# Side-chain replacements in a minibinder against a LuxR-related regulator

The target is a LuxR C-terminal-related transcriptional regulator from Yersinia frederiksenii, possibly a single domain of it. Its site consists of helical surface bordered by loops and strand residues, and a 63-residue minibinder meets it with two helices.

Target sequence: MNILILSKCKLTSFSFECIFNEKFNNSTSINKATIKSHSTINALVKEVSDETKLILIDMTLTSHVGLHAFLKELEKHIRVIILCESNTDSLIFPGMFNAVLYKRSSISNITKTISRVCNINHATHDRDISAIPQLTTREREALKLIMSGLNNKQIAKELSINYKTVSYYRRNICRKYSVNSLNAHYLKSRI

Starting binder: MIEELRRRLDSLKFYLEILENVLSRSGARMSSSRLRRMREYISEIKEEIREVKRRLREAERRQ

Modelled complex:
């Protein structure tokens, strides 16, 4: 069984290597897990094999198309956990991961999440890749600011664009994500 | 600036909790090299937390 970690942060890699070793390579483990960390998607792709069970992705690593393409082509039975600093990071790739951990999650929540994702005797859903909307780079930038609570004026200033362009991005994002699934109003009202 | 410092503090506390819990549960079974790396990370995190807290207090006073 292979477990892969994608992060440019050595502290993140070390911390999750320690958790995975404690969970899967304890004194009662019959078959030990191989745990490897990589800082780039290109290096990670070379390590994906038939033995790969779980990939942890540190979302502070990248915010663009390389990650999206990788997740789109990844075998559906391979489990994906993303590690986020904010809720907005998890909204960029809806359906491409089995669970999300935040950098405020308790150790109990981390442990329960890993156990739940790796426990195949529950019919844990395969990742639904077909539901993933294709946002442009500018749309992804705008979405992050929208989810952070910035208004159109603030977004226009931050991206150096006019109000019409912000409204255009907002409309396209809503169209691509469906209003009932992923808009900022829905998230603010629910969590 | 204050928002960034708070996020950094949250991240540091997150990693500190992980490492201290793993050390507590599995420290006796770790190799000496892994244990040394663990203790080095914990020490560095604690030092950085103190620095971030100091900077956060400074930034709050300037408001």
């Amino acid at each position: 069984m292979n477990i892969l970690i994608l992060s440019k942060c050595k502290l993140t890699s070390f911390s999750f290597e320690c958790i995975f070793n404690e969970k899967f390579n304890n004194s009662t483990s019959i078959n030990k897990a191989t745990i490897k960390s990589h800082s780039t998607i290109n290096a990670l792709v070379k390590e994906v094999s038939d033995e790969t069970k779980l990939i942890l992705i540190d979302m502070t690593l990248t915010s663009h198309v390389g990650l999206h393409a990788f997740l789109k082509e990844l075998e559906k039975h391979i489990r994906v956990i993303i590690l986020c600093e904010s809720n907005t990071d998890s909204l960029i790739f809806p359906g491409m991961f089995n669970a999300v951990l935040y950098k405020r999650s308790s150790i109990s929540n981390i442990t329960k999440t890993i156990s739940r994702v790796c426990n195949i005797n529950h019919a844990t859903h395969d990742r639904d890749i077909s539901a993933i909307p294709q946002l442009t780079t500018r749309e992804r930038e705008a979405l992050k600011l929208i989810m952070s609570g910035l208004n159109n004026k603030q977004i226009a200033k931050e991206l150096s664009i006019n109000y019409k362009t912000v409204s255009y991005y907002r409309r396209n994002i809503c169209r691509k994500y469906s209003v009932n699934s992923l808009n900022a109003h829905y998230l603010k009202s629910r969590i | 600036m204050i928002e960034e410092l708070r996020r950094r503090l949250d991240s540091l506390k997150f990693y500190l909790e992980i490492l201290e819990n793993v050390l507590s549960r599995s420290g006796a079974r770790m190799s000496s090299s892994r244990l040394r790396r663990m203790r080095e990370y914990i020490s560095e995190i604690k030092e950085e937390i103190r620095e971030v807290k100091r900077r956060l207090r400074e930034a709050e006073r300037r408001q």

No laboratory measurement is involved: the structures are computed, and every effect is judged by how a prediction model scores the interface. Each round is compared with the baseline, the best design so far. Residues belong to the binder unless identified as the target's.

## Round 1: Val22 to Phe

Phenylalanine in place of Val22, in the first helix, ranks worse. Valine rests on target Cys18, and the ring also reaches target Ile19 and Glu22. The added contact brings no benefit, perhaps because the space suits a smaller side chain.

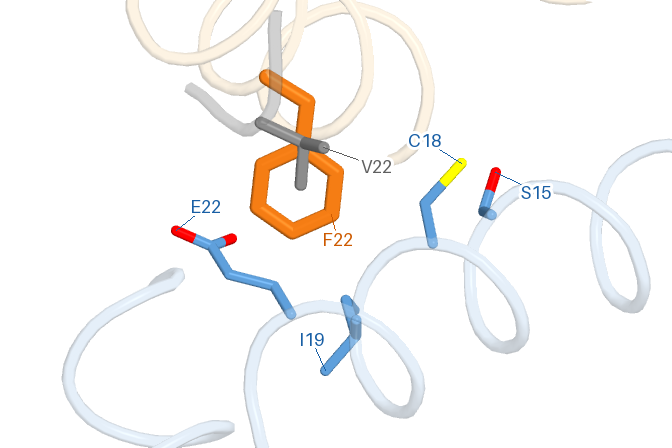
Phenylalanine in place of Val22 near target Cys18, Ile19 and Glu22, with the old side chain gray, the new one orange and target residues blue. In every panel, a dashed line is a polar contact in that particular model; the discussion ignores those that don't recur across predictions.

## Round 2: Leu19 to Tyr

Tyrosine in place of Leu19 is predicted to bind far more weakly. It keeps leucine's contacts with target Phe14 and Ser15 and adds hydrogen bonds to target Ser15 and the target Leu11 backbone. However, binder Phe14 loses target Phe16 and Ser105, suggesting that the larger residue disturbs the first helix's fit.

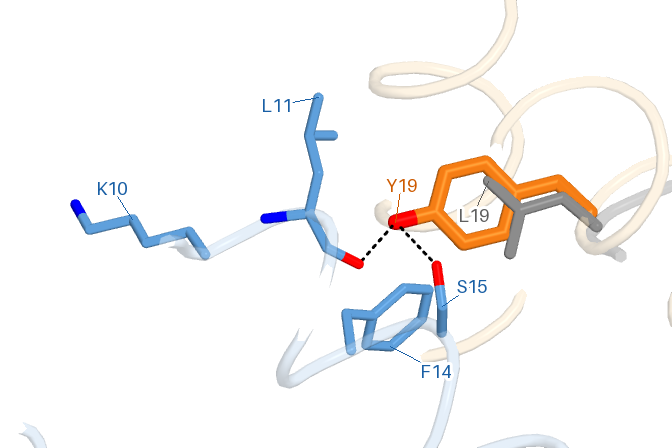
Tyrosine in place of Leu19, with target Leu11, Phe14 and Ser15.

## Round 3: Asn21 to Ser

Serine in place of Asn21 is predicted to be harmless. Asparagine lies against target Ile107, which the shorter serine only grazes, so that contact appears to contribute little. The baseline keeps asparagine.

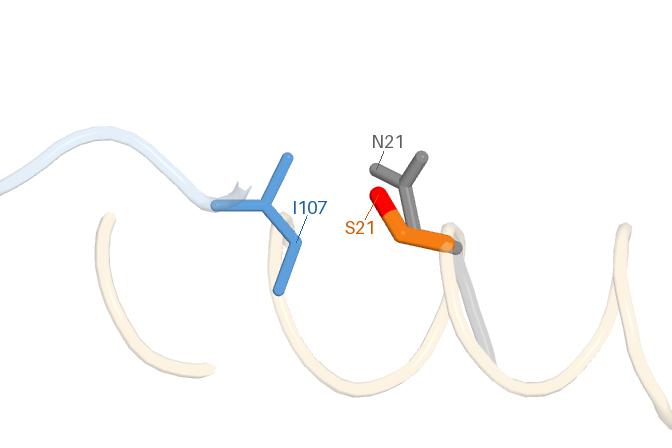
Serine in place of Asn21, beside target Ile107.

## Round 4: Ser11 to Glu, Glu17 to Leu, Val22 to Gln

Glutamate in place of Ser11, leucine in place of Glu17 and glutamine in place of Val22 together rank far worse. Glu11 gains a salt bridge to target Lys103 but approaches the like charge of target Glu85, and Tyr15 loses its hydrogen bond to that lysine. Leu17 cannot reproduce glutamate's hydrogen bond to the target Ile107 backbone, while Gln22 adds one to target Glu22. The individual effects cannot be separated.

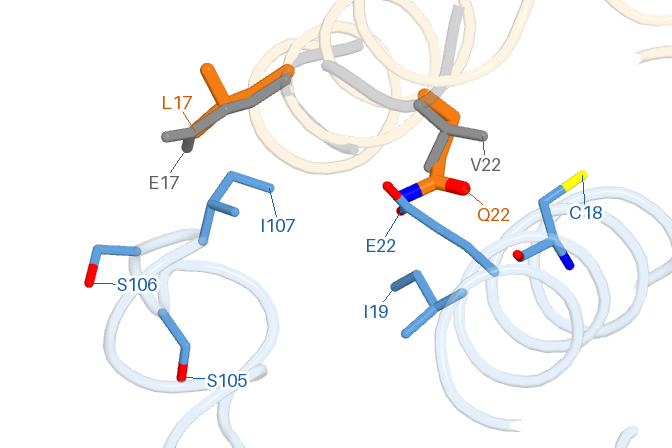
Glutamine in place of Val22 and leucine in place of Glu17, with target Cys18, Ile19, Glu22 and Ile107.

## Round 5: Phe14 to Ser

Serine in place of Phe14 is far inferior by the score. The original ring, on the first helix, nestles among target Phe16, Leu83, Lys103, Arg104, Ser105 and Ile110. With serine, the model cannot place the binder reliably, which suggests that the ring anchors the interface.

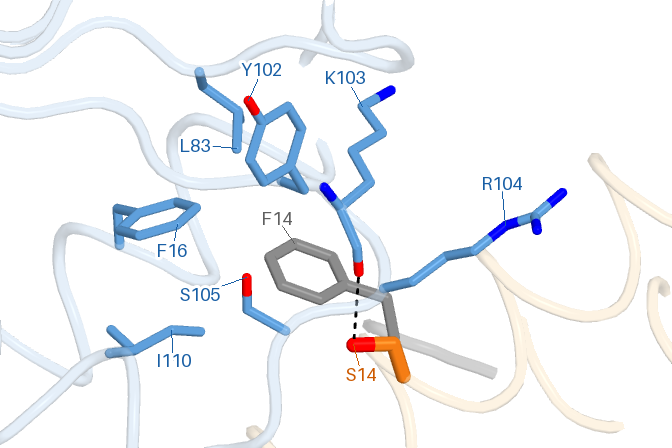
Serine in place of Phe14, with target Phe16, Leu83, Lys103 and Ile110.

## Round 6: Phe14 to Leu

Leucine in place of Phe14 is predicted to bind more weakly, though the loss is smaller than with serine. It retains only target Lys103 and Ile110, and neighboring Ile18 shifts from target Ile110 to Ile107. Hydrophobicity apparently helps, but leucine seems too small to fill the pocket.

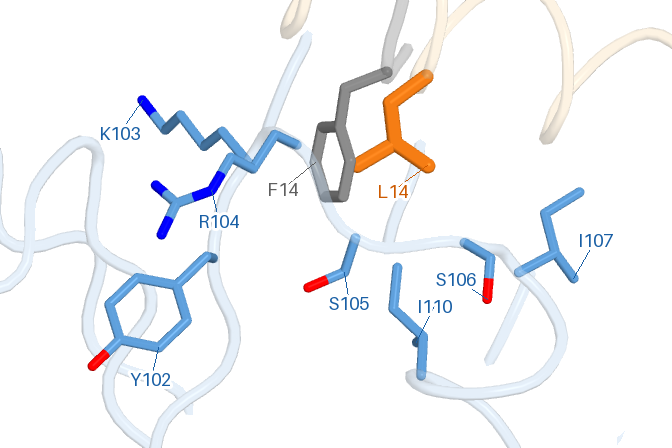
Leucine in place of Phe14, with target Lys103, Ile107 and Ile110.

## Round 7: Phe14 to Lys, Ser26 to Pro, Arg37 to Met

Lysine in place of Phe14, proline in place of Ser26 and methionine in place of Arg37 are predicted to be very harmful together. No dependable binding arrangement emerges. In the baseline, loop residue Ser26 hydrogen-bonds to target Glu22, and second-helix Arg37 lies against target Phe14. Trading the anchoring ring for a charge is a plausible cause, although it is not isolated.

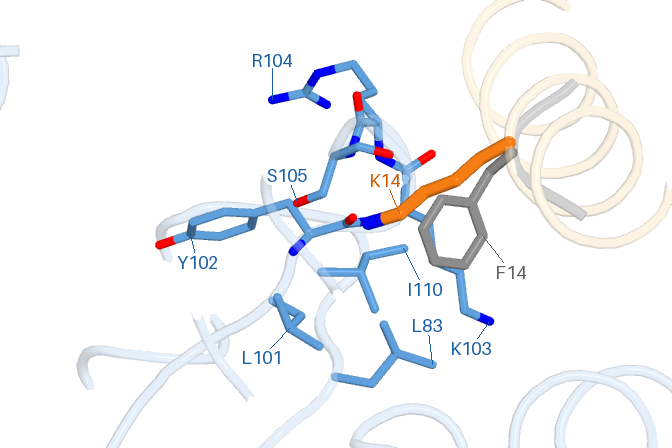
Lysine in place of Phe14, laid onto the earlier design's pose, with target Leu83, Lys103 and Ile110.

## Round 8: Glu17 to Phe

Phenylalanine in place of Glu17 ranks worse. The ring still touches target Ile107 but cannot hydrogen-bond to its backbone, and binder Phe14 and Ile18 both lose some packing. Glutamate's polar tip probably helps hold the helix in position.

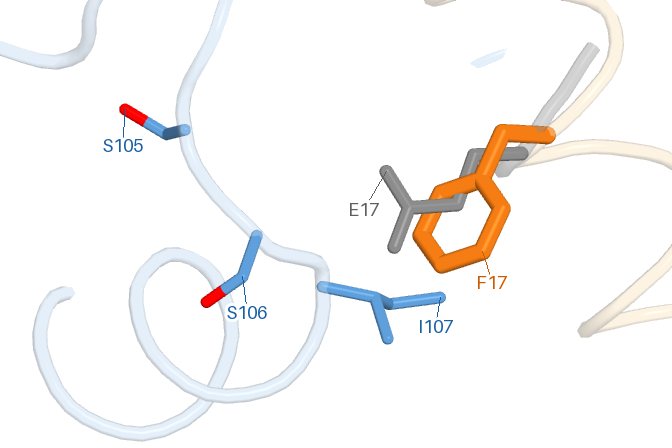
Phenylalanine in place of Glu17, with target Ser105, Ser106 and Ile107.

## Round 9: Tyr15 to Phe

With phenylalanine in place of Tyr15, the design ranks about the same. Hydrogen bonds to target Thr12 and Lys103 disappear, while the ring stays against target Leu11, Thr12 and Ser15. The hydroxyl thus seems dispensable, though the baseline retains tyrosine.

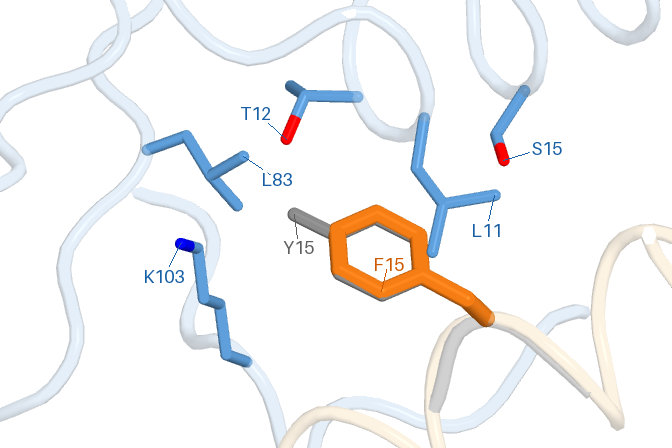
Phenylalanine in place of Tyr15, with target Leu11, Thr12, Ser15 and Lys103.

## Round 10: Met38 to Ala

Alanine in place of Met38, in the second helix, is predicted to be helpful. Methionine touches target Phe14 and Cys18. Alanine keeps only the former, and Arg34 now meets the cysteine. A small, helix-favoring residue may let this helix settle more comfortably. This design becomes the baseline.

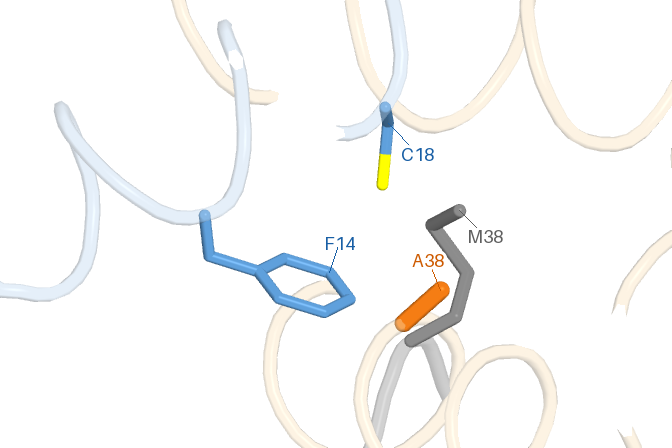
Alanine in place of Met38, with target Phe14 and Cys18.

## Round 11: Asp10 to Asn

Asparagine in place of Asp10 leaves the ranking essentially unchanged and is not adopted. Aspartate only brushes target Lys103 and Arg104, and asparagine brushes just the lysine. The negative charge seems too peripheral to matter.

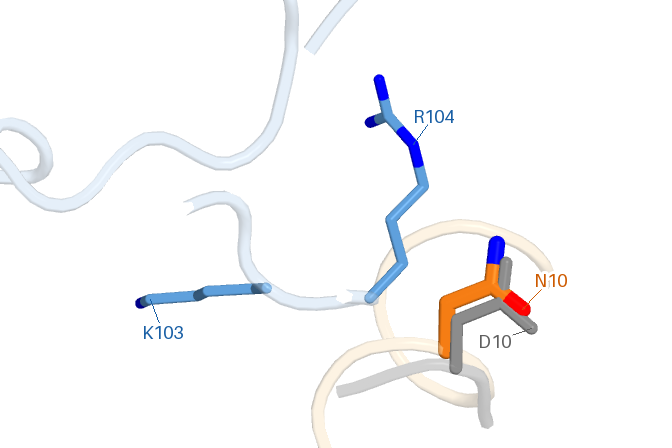
Asparagine in place of Asp10, near target Lys103 and Arg104.

## Round 12: Tyr15 to Phe, Glu17 to Ile, Leu19 to Met

Phenylalanine in place of Tyr15, isoleucine in place of Glu17 and methionine in place of Leu19 give a design predicted to bind much more weakly. Met19 keeps leucine's partners, but the hydrogen bonds from positions 15, 17 and 26 vanish, and binder Phe14 loses target Leu83. Since Phe15 alone is tolerated in round 9, suspicion falls on the other replacements or the combination.

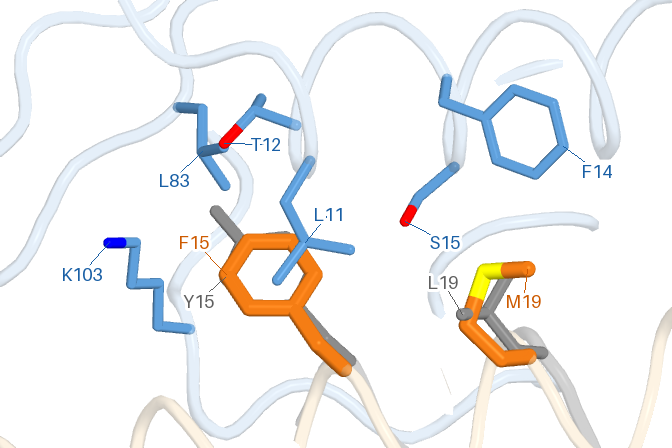
Phenylalanine in place of Tyr15 and methionine in place of Leu19, with target Leu11, Phe14, Ser15 and Lys103.

## Round 13: Phe14 to Asp, Ile18 to Val, Arg25 to Tyr

Aspartate in place of Phe14, valine in place of Ile18 and tyrosine in place of Arg25 rank far worse. The binder's position becomes uncertain. Besides removing the ring, the set shortens a side chain that meets target Ser15, Ile19 and Ile110 and removes the charge that pairs with target Glu22. Any of these could contribute.

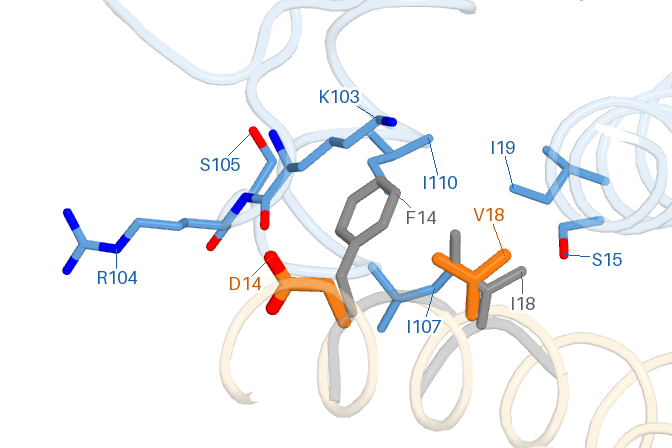
Aspartate in place of Phe14 and valine in place of Ile18, laid onto the earlier design's pose, with target Ile19, Lys103 and Ile110.

## Round 14: Phe14 to Asp, Glu17 to Gln, Arg37 to Asn

The combination of aspartate in place of Phe14, glutamine in place of Glu17 and asparagine in place of Arg37 is markedly inferior by the score. The modelled binder relocates: Asp14 forms a salt bridge with target Arg140, Gln17 meets target Met147, and Asn37 skims target Ser63, Leu67 and His68. This more likely reflects a lost anchor than a useful second site.

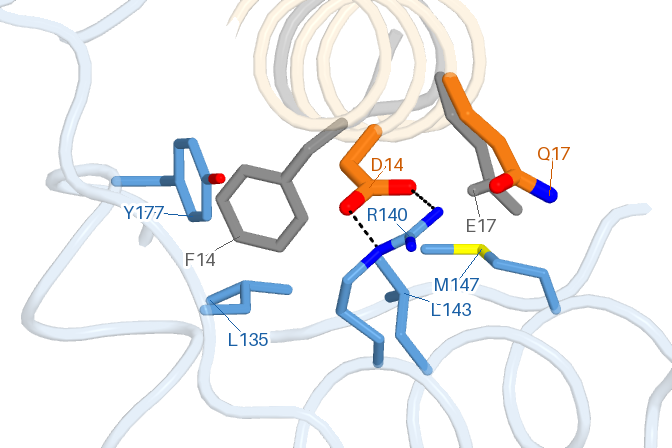
Aspartate in place of Phe14 and glutamine in place of Glu17, with the old binder laid onto the new pose near target Arg140 and Met147.

## Round 15: Arg6 to Gln, Asn21 to Tyr, Ile45 to Leu

With glutamine in place of Arg6, tyrosine in place of Asn21 and leucine in place of Ile45, the design is predicted to bind more tightly. Tyr21 extends beyond target Ile107 to target Glu22 and Thr111. Ile18 gains target Phe16 and Val22 gains target Ile19, although Ser26 loses its hydrogen bond. Position 6 makes no lasting contact, and position 45 stays on target Leu11. Tyrosine's broader coverage is a plausible explanation, but it is not tested alone. All three replacements enter the baseline.

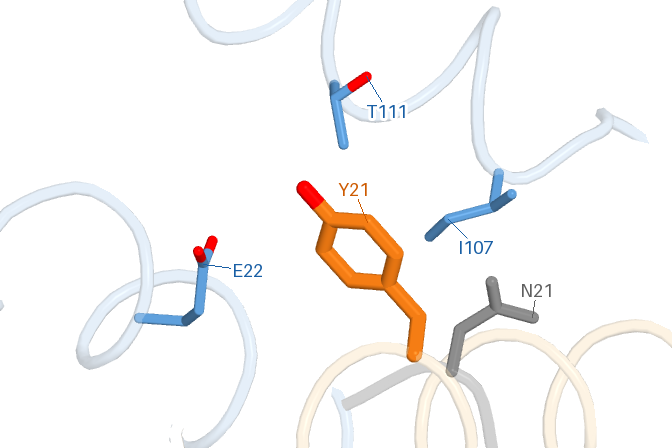
Tyrosine in place of Asn21, with target Glu22, Ile107 and Thr111.

## Round 16: Asp10 to Asn

On this baseline, asparagine in place of Asp10 is again predicted to be harmless. It now rests against target Arg104, which aspartate only grazes, but the closer contact brings no evident benefit. Aspartate stays.

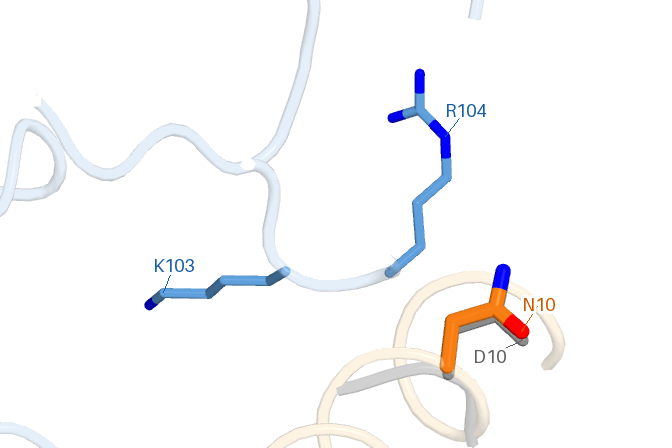
Asparagine in place of Asp10, beside target Lys103 and Arg104.

## Round 17: Arg34 to Lys

Lysine in place of Arg34 is about equal by the score. Arginine lies against target Phe14 and Cys18, whereas lysine makes only glancing contact with target Phe14 and Asn21. Close packing here appears inessential, and the baseline is unchanged.

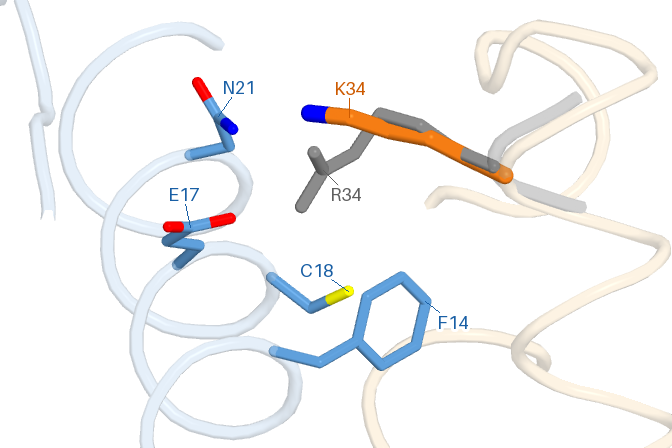
Lysine in place of Arg34, with target Phe14, Cys18 and Asn21.

## Round 18: Arg25 to Lys

Lysine in place of Arg25 ranks level with the baseline and is not carried forward. It still touches target Glu22 but forms no salt bridge, suggesting that this particular pairing adds little.

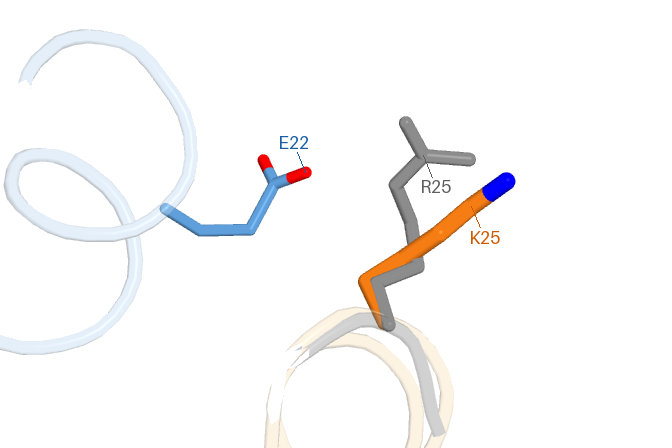
Lysine in place of Arg25, beside target Glu22.

## The resulting design

The best design comes from round 15 and carries Gln6, Tyr21, Ala38 and Leu45. It ranks better than the start, and its interface is predicted with confidence.

Final binder: MIEELQRRLDSLKFYLEILEYVLSRSGARMSSSRLRRAREYISELKEEIREVKRRLREAERRQ

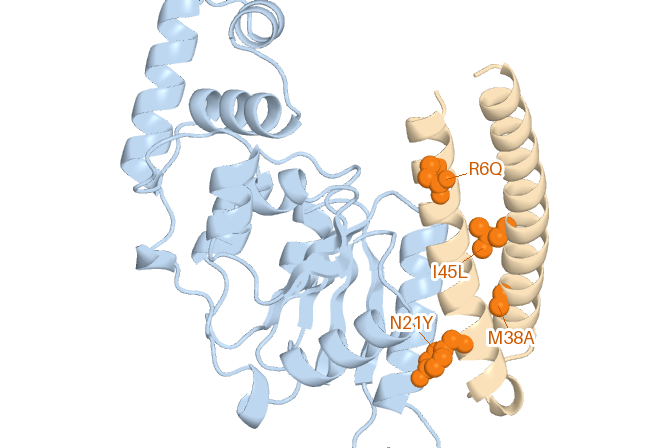
The whole final complex, with the target pale blue, the binder pale orange and side chains that differ from the start as orange spheres.

## What the target asks of a binder

The predictions favor an interface built around binder Phe14, whose ring fills the pocket lined by target Phe16, Leu83 and Ile110. Every design lacking it ranks worse. Along the same helix, they support a ring at 15, Glu17 for its hydrogen bond to the target Ile107 backbone, and moderately sized aliphatic residues at 18, 19 and 22. Tyr21 and Leu45 belong to a favorable combination, without individual proof.

On the second helix, alanine is preferred to methionine at 38, with Tyr41 covering target Leu11 and Phe14. Positions 10, 25 and 34 tolerate the conservative replacements tried.

The predictions discourage small or charged residues at 14, nonpolar residues at 17, and aromatic bulk at 19 or 22. Extra contacts or hydrogen bonds do not by themselves improve a design, especially when the packing around binder Phe14 is disturbed.